# Changing a minibinder against ribosomal protein bL21

A lone arginine stands out at this site on large ribosomal subunit protein bL21 from Pectobacterium carotovorum subsp. carotovorum, its positive charge sharing a surface of strands and loops with a tyrosine and several nonpolar side chains.

Target sequence: MYAVFQSGGKQHRVSEGQTVRLEKLDIATGEAVEFDQVLMVANGEEIKIGVPFVDGGKIKAEVVAHGRGEKVKIVKFRRRKHYRKQAGHRQWFTDVKITGISA

Starting minibinder, 91 residues: DKILARKLLRILKKLKRIAKKSGLKKILIMVKNAIIILKMISDNPELGEEDLRNMIIIIKQIINKLIKALKDKKDKKEAVKIRNKFLKIIQ

The predicted pose of the binder on its target:
């Protein structure tokens, strides 16, 4: 059994017991979290597709860790009078362990 | 198989165009979600035959709903033509 859910504008294919890295969630390590933006649930031959989300679709997880990823290299030249600066930005993440999938 | 995934994506894009033109909002959303999932399957080397088989099941469901919901005879004929092409692809 697996599902596809959306978190932080990204899609994640997950099964129970899997750890997945998500965009930062403001939830403490050890706390439970549920995701309801489920795009698809596959249970053997039974496939449910969301419209936009699967009715009753739910991903249960536990926050395992928070961290900061590698720097994203978006440095642009400052020699021009019009440019945006984004040097040294790091992406915060939250790792969660999937504890249940239901629909 | 990347060749199969590309063919299925072309089918979904044709279904998207018809659903959008016909104002079938729920079906359009189903197609858009299917496209997102298919692209994710295609981009991840760890995903494979089970994921593509499940996509085929989803596309069958969308095609059946689309043909049933379409009112314009020309649009129905186009959707049936897409269904026939899809069935040939998955043989």
């Amino acid at each position: 059994m697996y599902a596809v859910f959306q978190s932080g504008g990204k899609q994640h294919r997950v099964s129970e017991g899997q750890t997945v890295r998500l965009e930062k969630l403001d939830i403490a390590t050890g706390e439970a979290v549920e995701f309801d933006q489920v795009l698809m649930v596959a249970n053997g031959e039974e496939i449910k597709i969301g419209v936009p989300f699967v009715d009753g679709g739910k991903i249960k997880a536990e926050v395992v860790a928070h961290g900061r990823g590698e720097k994203v290299k978006i440095v642009k030249f400052r020699r021009r009078k019009h440019y945006r600066k984004q040097a040294g930005h790091r992406q915060w993440f939250t790792d969660v362990k999937i504890t249940g999938i239901s629909a | 198989d990347k060749i199969l995934a590309r063919k299925l994506l072309r089918i979904l894009k044709k279904l998207k165009r018809i659903a959008k033109k016909s104002g079938l909002k729920k079906i359009l959303i189903m197609v858009k979600n299917a496209i997102i999932i298919l692209k994710m399957i295609s981009d991840n080397p760890e995903l494979g035959e089970e994921d593509l088989r499940n996509m085929i099941i989803i596309i069958k469901q969308i095609i059946n709903k689309l043909i049933k919901a379409l009112k314009d005879k020309k649009d129905k004929k186009e959707a049936v033509k897409i269904r026939n092409k899809f069935l040939k692809i998955i043989q």

All structures and binding effects here were predicted from modelled interfaces, not measured.

At the start, the binder's helix 2 ran from target Val51 and Pro52, past Ile49 and Met40, to Val4, Gln11 and Arg13. Helix 3 met target Tyr2, Arg13 and the nonpolar patch around Ile47. Each step was made on the running best, initially the starting design, and compared with it.

Step 1. K26S shortened a helix 2 lysine that lay against target Val51. The change was predicted to be neutral and was not kept. Serine hardly reached the valine, which suggests that this contact contributed little.

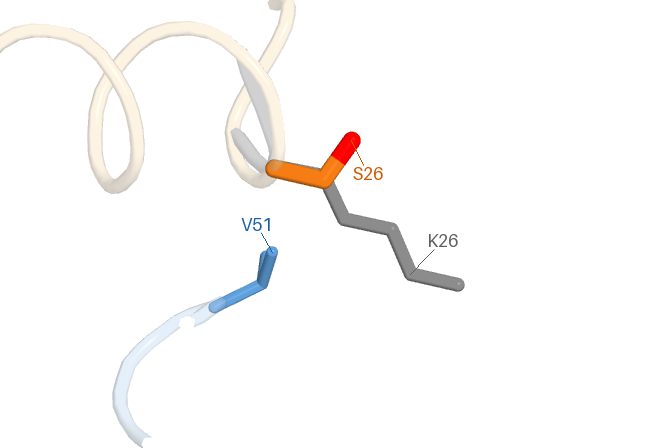
K26S beside target Val51, with the old side chain in gray, the new one in orange and the target's residues in blue. Here and below, any dashes link polar atoms that lie close in one sampled model; the text follows the consensus of the predictions, so the two can differ.

Step 2. M40F+L47D changed binder Met40, which touched target Val4, Gln11 and Arg13 from helix 2, and binder Leu47, a loop residue resting on Arg13. Predicted affinity decreased sharply, and the pair was discarded. Phe40 traded target Val4 for His12, binder Ile37 reached target Leu39, and binder Asp47 and Glu50 both formed salt bridges with Arg13. A rigid ring may fit less well than flexible methionine, although the effects of the two changes could not be separated.

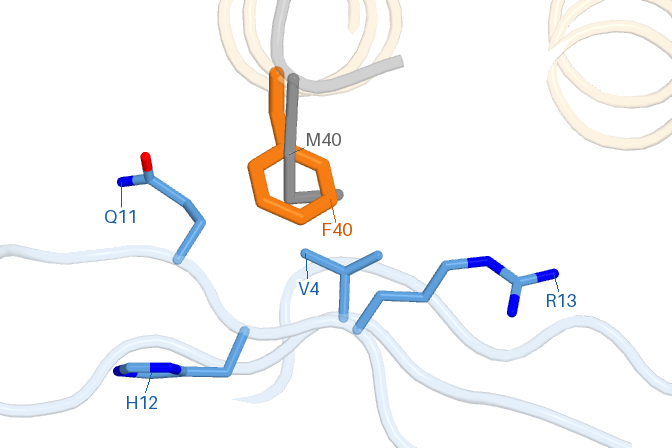
M40F with target Val4, Gln11, His12 and Arg13.

Step 3. L47Y put an aromatic ring in place of the loop leucine on target Arg13. The variant ranked about the same, so leucine stayed. Tyrosine also lay against the arginine, and its ring and hydroxyl apparently added nothing useful.

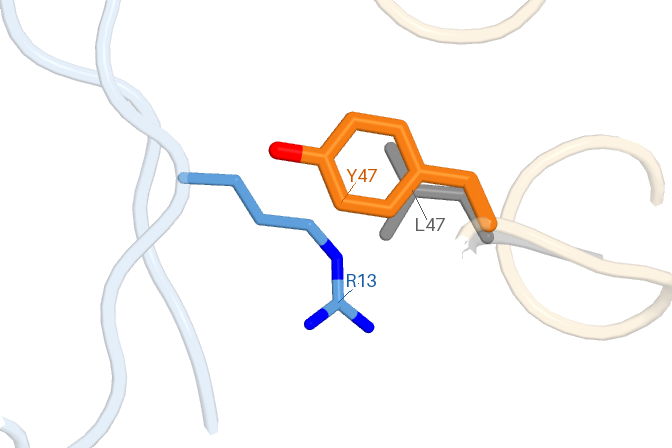
L47Y next to target Arg13.

Step 4. M40Y replaced the binder methionine that contacted target Val4, Gln11 and Arg13. The design was predicted to bind worse and was dropped. Yet tyrosine kept all three contacts, added His12 and hydrogen-bonded to the Arg13 backbone, while binder Ile37 and Glu50 made the same gains as in step 2. These contacts do not explain the loss, though a bulky ring may be costly to accommodate here.

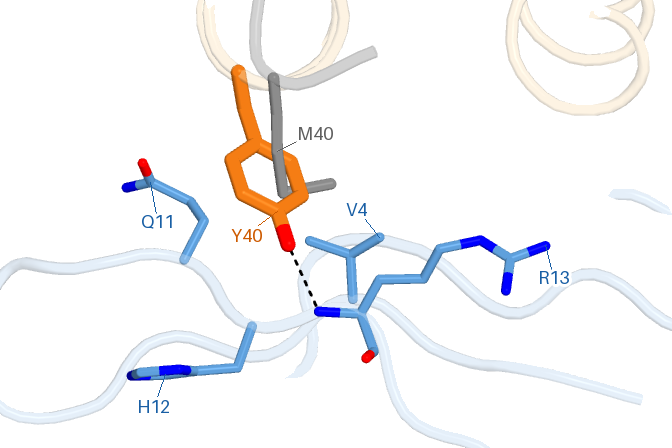
M40Y among target Val4, Gln11, His12 and Arg13.

Step 5. I57L moved the branch point of a helix 3 side chain that touched target Ile47. Predicted affinity was essentially unchanged, and the running best stood. Leucine reached target Glu45 as well as Ile47, while binder Ile58 lost touch with target Met40. The two isomers seemed to serve equally well.

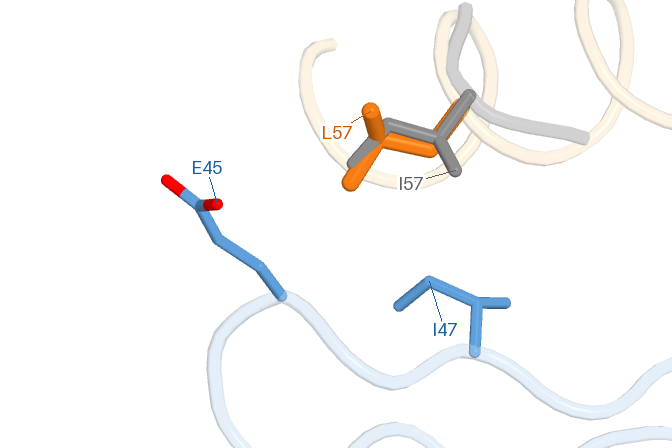
I57L with target Glu45 and Ile47.

Step 6. I58G removed a helix 3 side chain that sat against target Met40, Ile47 and Ile49. The variant performed about equally in silico and was not adopted. Glycine only grazed the two isoleucines, and binder Asn33 lost its contact with Ile49. New contacts from binder Ile37 to target Val4 and from binder Asn54 to target Tyr2 may have compensated, or Ile58 may have mattered less than its location suggested.

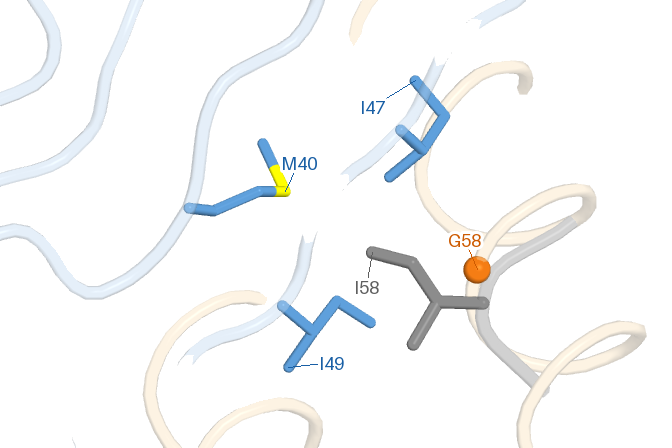
I58G facing target Met40, Ile47 and Ile49.

Step 7. E50Y changed a helix 3 glutamate that only brushed target Tyr2 and Arg13. It was predicted to be deleterious and was set aside. The new ring did settle against Tyr2, but that contact perhaps failed to repay the removal of a negative charge near the arginine, since charges attract even without close contact.

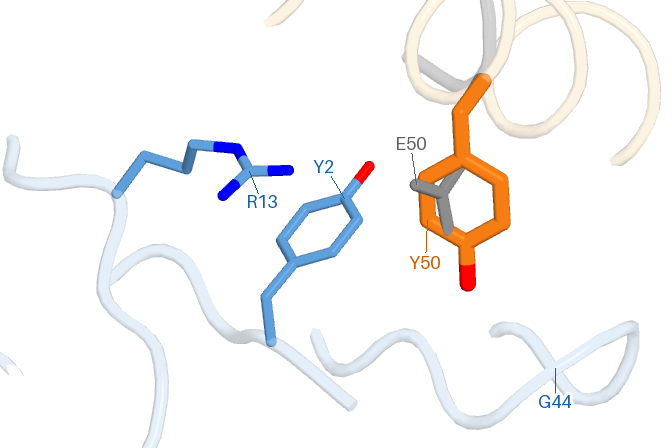
E50Y with target Tyr2, Arg13 and Gly44.

Step 8. D51N neutralized a helix 3 aspartate that hydrogen-bonded to target Tyr2 and formed a salt bridge with Arg13. The design ranked far worse and was rejected. Asparagine hydrogen-bonded to both partners and is almost the same size as aspartate, so the likely cause was leaving Arg13 without any salt bridge from the binder.

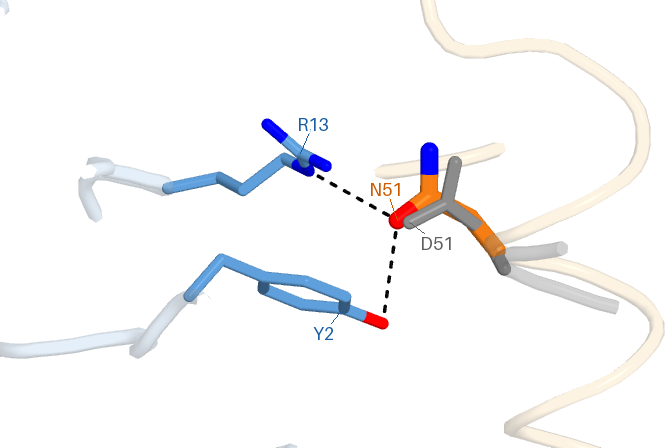
D51N beside target Tyr2 and Arg13.

Step 9. N54D placed a charge on helix 3 where asparagine had hydrogen-bonded to target Tyr2 and touched Ile47. Predicted affinity increased, and this became the running best. Aspartate kept both interactions and also pressed against Tyr2, while binder Asp51 gave up its hydrogen bond to that residue. A carboxylate may accept the tyrosine's hydrogen bond more strongly than an amide does, and its charge may suit the region around Arg13.

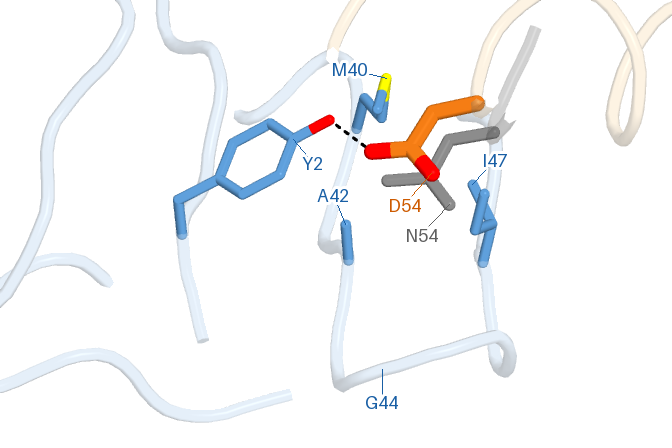
N54D with target Tyr2, Met40, Ala42, Gly44 and Ile47.

Step 10. L47W enlarged the binder's loop leucine, which rested on target Arg13. The variant underperformed in silico and was not kept. Tryptophan touched the same arginine, so the contacts offer no explanation. Given that tyrosine was tolerated, the larger double ring may have exceeded what the loop could comfortably hold.

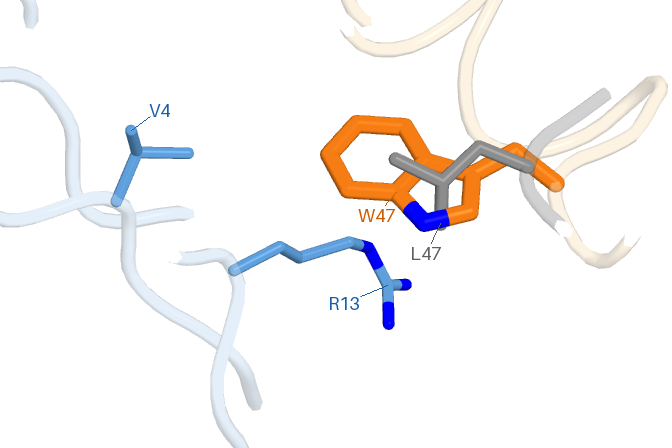
L47W near target Val4 and Arg13.

Step 11. M40N+D54I changed binder Met40, then touching target Val4, Gln11 and His12, and binder Asp54, which engaged target Tyr2 and Ile47. The pair was predicted to bind much worse and was discarded. Asn40 made almost no contact. Ile54 lay against target Tyr2, Met40, Ala42 and Ile47, but the Tyr2 hydrogen bond passed back to binder Asp51. Binder Met30 and Ile58 both lost target Ile49, and Ile58 also lost target Met40. Thinner packing and the missing charge could each have contributed.

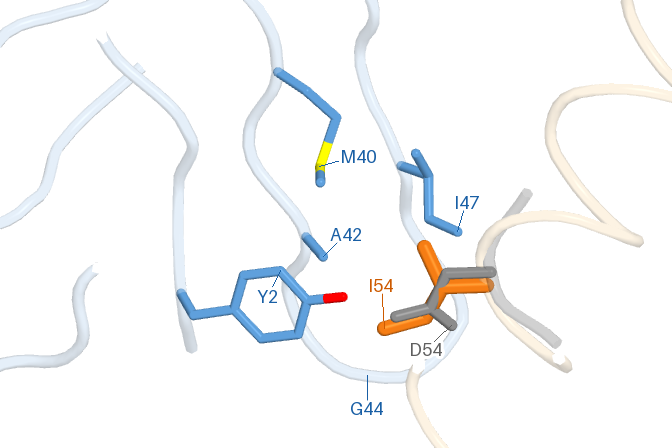
D54I with target Tyr2, Met40, Ala42, Gly44 and Ile47.

Step 12. I29D introduced an acid where a helix 2 isoleucine touched target Val51 and Pro52. The predicted effect was neutral, leaving the running best in place. Aspartate maintained both contacts, and binder Asn33 gained one with target Leu39. This edge of the interface may be exposed enough for a charge to stay hydrated.

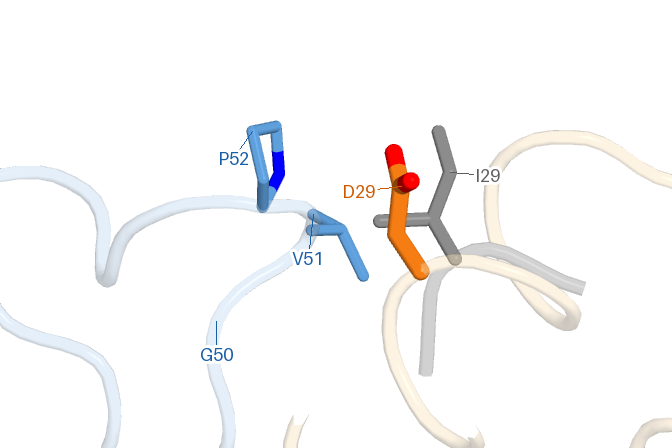
I29D alongside target Gly50, Val51 and Pro52.

Step 13. D54K reversed the charge of the binder aspartate that hydrogen-bonded to target Tyr2 and touched Ile47. Predicted affinity decreased, so aspartate was retained. Lysine left Tyr2 to binder Asp51, lying instead against target Ala42 and Ile47 and hydrogen-bonding to the Gly44 backbone. Together with step 9, this suggests that position 54 prefers a negatively charged acceptor for the tyrosine's hydroxyl.

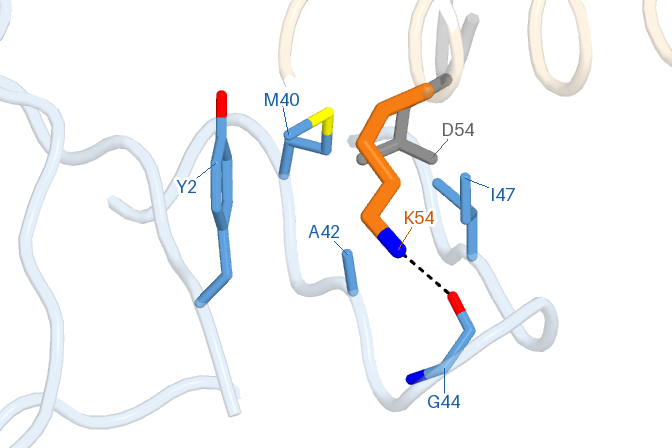
D54K with target Tyr2, Met40, Ala42, Gly44 and Ile47.

Step 14. I57Y exchanged a helix 3 isoleucine on target Ile47 for tyrosine. The design ranked about level with the running best and was not carried forward. The ring simply preserved the Ile47 contact. As in step 5, the exact shape of this side chain appeared unimportant.

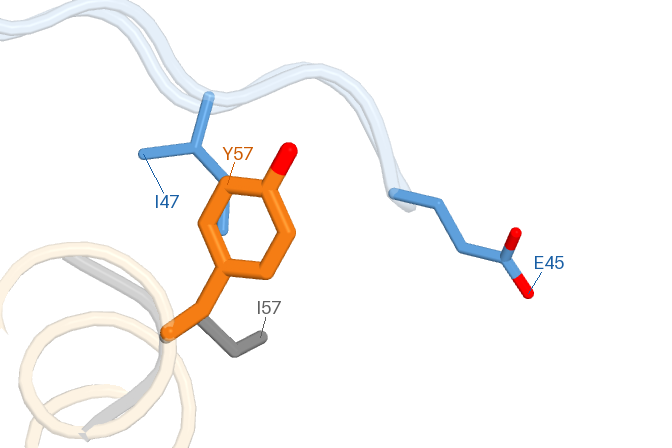
I57Y beside target Glu45 and Ile47.

Step 15. D51Q+I58L changed binder Asp51, the salt-bridge partner of target Arg13, and binder Ile58, which touched target Met40, Ile47 and Ile49. The pair was predicted to be beneficial and became the running best. Gln51 lay against target Tyr2, Leu58 kept the two isoleucines but not the methionine, and binder Ile57 reached target Glu45. Binder Glu50 now formed the salt bridge with Arg13, a handover absent in step 8 that may explain why Asp51 could be spared. Neither change was tested alone, so the gain belongs to the pair.

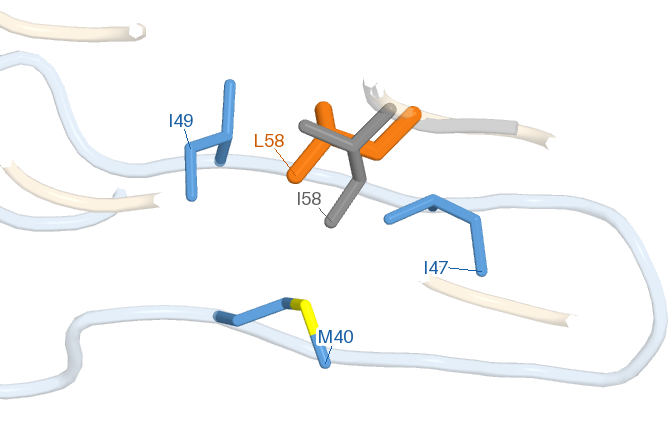
I58L facing target Met40, Ile47 and Ile49.

Step 16. N33Y+Q61A changed Asn33 in helix 2, which touched target Ile49 and hydrogen-bonded to the backbone of Gly50 and Pro52, and Gln61 in helix 3, which scarcely reached target Ile47. The design underperformed by a wide margin in silico and was dropped. Tyr33 lay against target Leu39, Met40 and Ile49 without those hydrogen bonds, and the binder shifted on the target. Helix 2 lost contacts with Pro52, Val51 and Gln11, although binder Asp54 gained a salt bridge with Arg13. Losing the asparagine's hold on the backbone is a plausible cause, but a role for Q61A cannot be excluded.

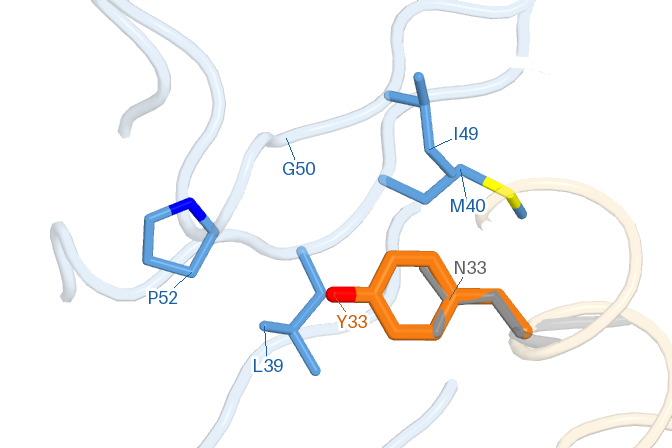
N33Y, with the old binder laid onto the new pose, near target Leu39, Met40, Ile49, Gly50 and Pro52.

The best design overall came from step 15 and carried D51Q+N54D+I58L. It ranked better than the starting design, and its interface was predicted with confidence.

Final sequence: DKILARKLLRILKKLKRIAKKSGLKKILIMVKNAIIILKMISDNPELGEEQLRDMIILIKQIINKLIKALKDKKDKKEAVKIRNKFLKIIQ

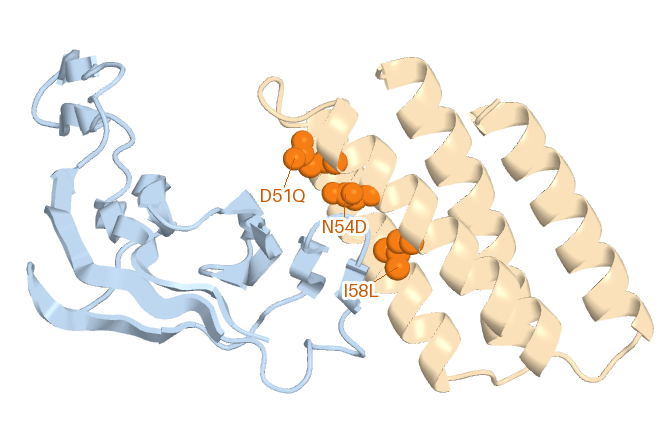
The whole final complex, with the target in pale blue, the binder in pale orange and the side chains that differ from the start as orange spheres.

Against this target, the predictions favored acidic side chains on helix 3 facing Tyr2 and Arg13. At binder position 54, an aspartate hydrogen-bonded to the tyrosine outranked both asparagine and lysine. The arginine appeared to need a salt bridge, supplied either by Asp51 or, alongside Gln51 and Leu58, by Glu50. Additional salt bridges to it did not guarantee a better rank.

On helix 2, the predictions favored keeping flexible methionine at position 40, against target Val4 and Gln11. They also pointed to a small hydrogen-bonding asparagine at 33 for the backbone of target Gly50 and Pro52, though that evidence came from a paired change. Binder Met30, Ile36 and Ile37 supplied further packing but were never varied. Positions 26, 29, 57 and 58 tolerated the single changes tried, without gaining from them.

The predictions disfavored aromatic rings at binder positions 40 and 50, tryptophan at 47, lysine at 54, and removing the acidic partner of target Arg13 with nothing to take its place. Larger side chains often added contacts without raising predicted affinity, so the models seemed to reward well-matched charges and hydrogen bonds more than added bulk.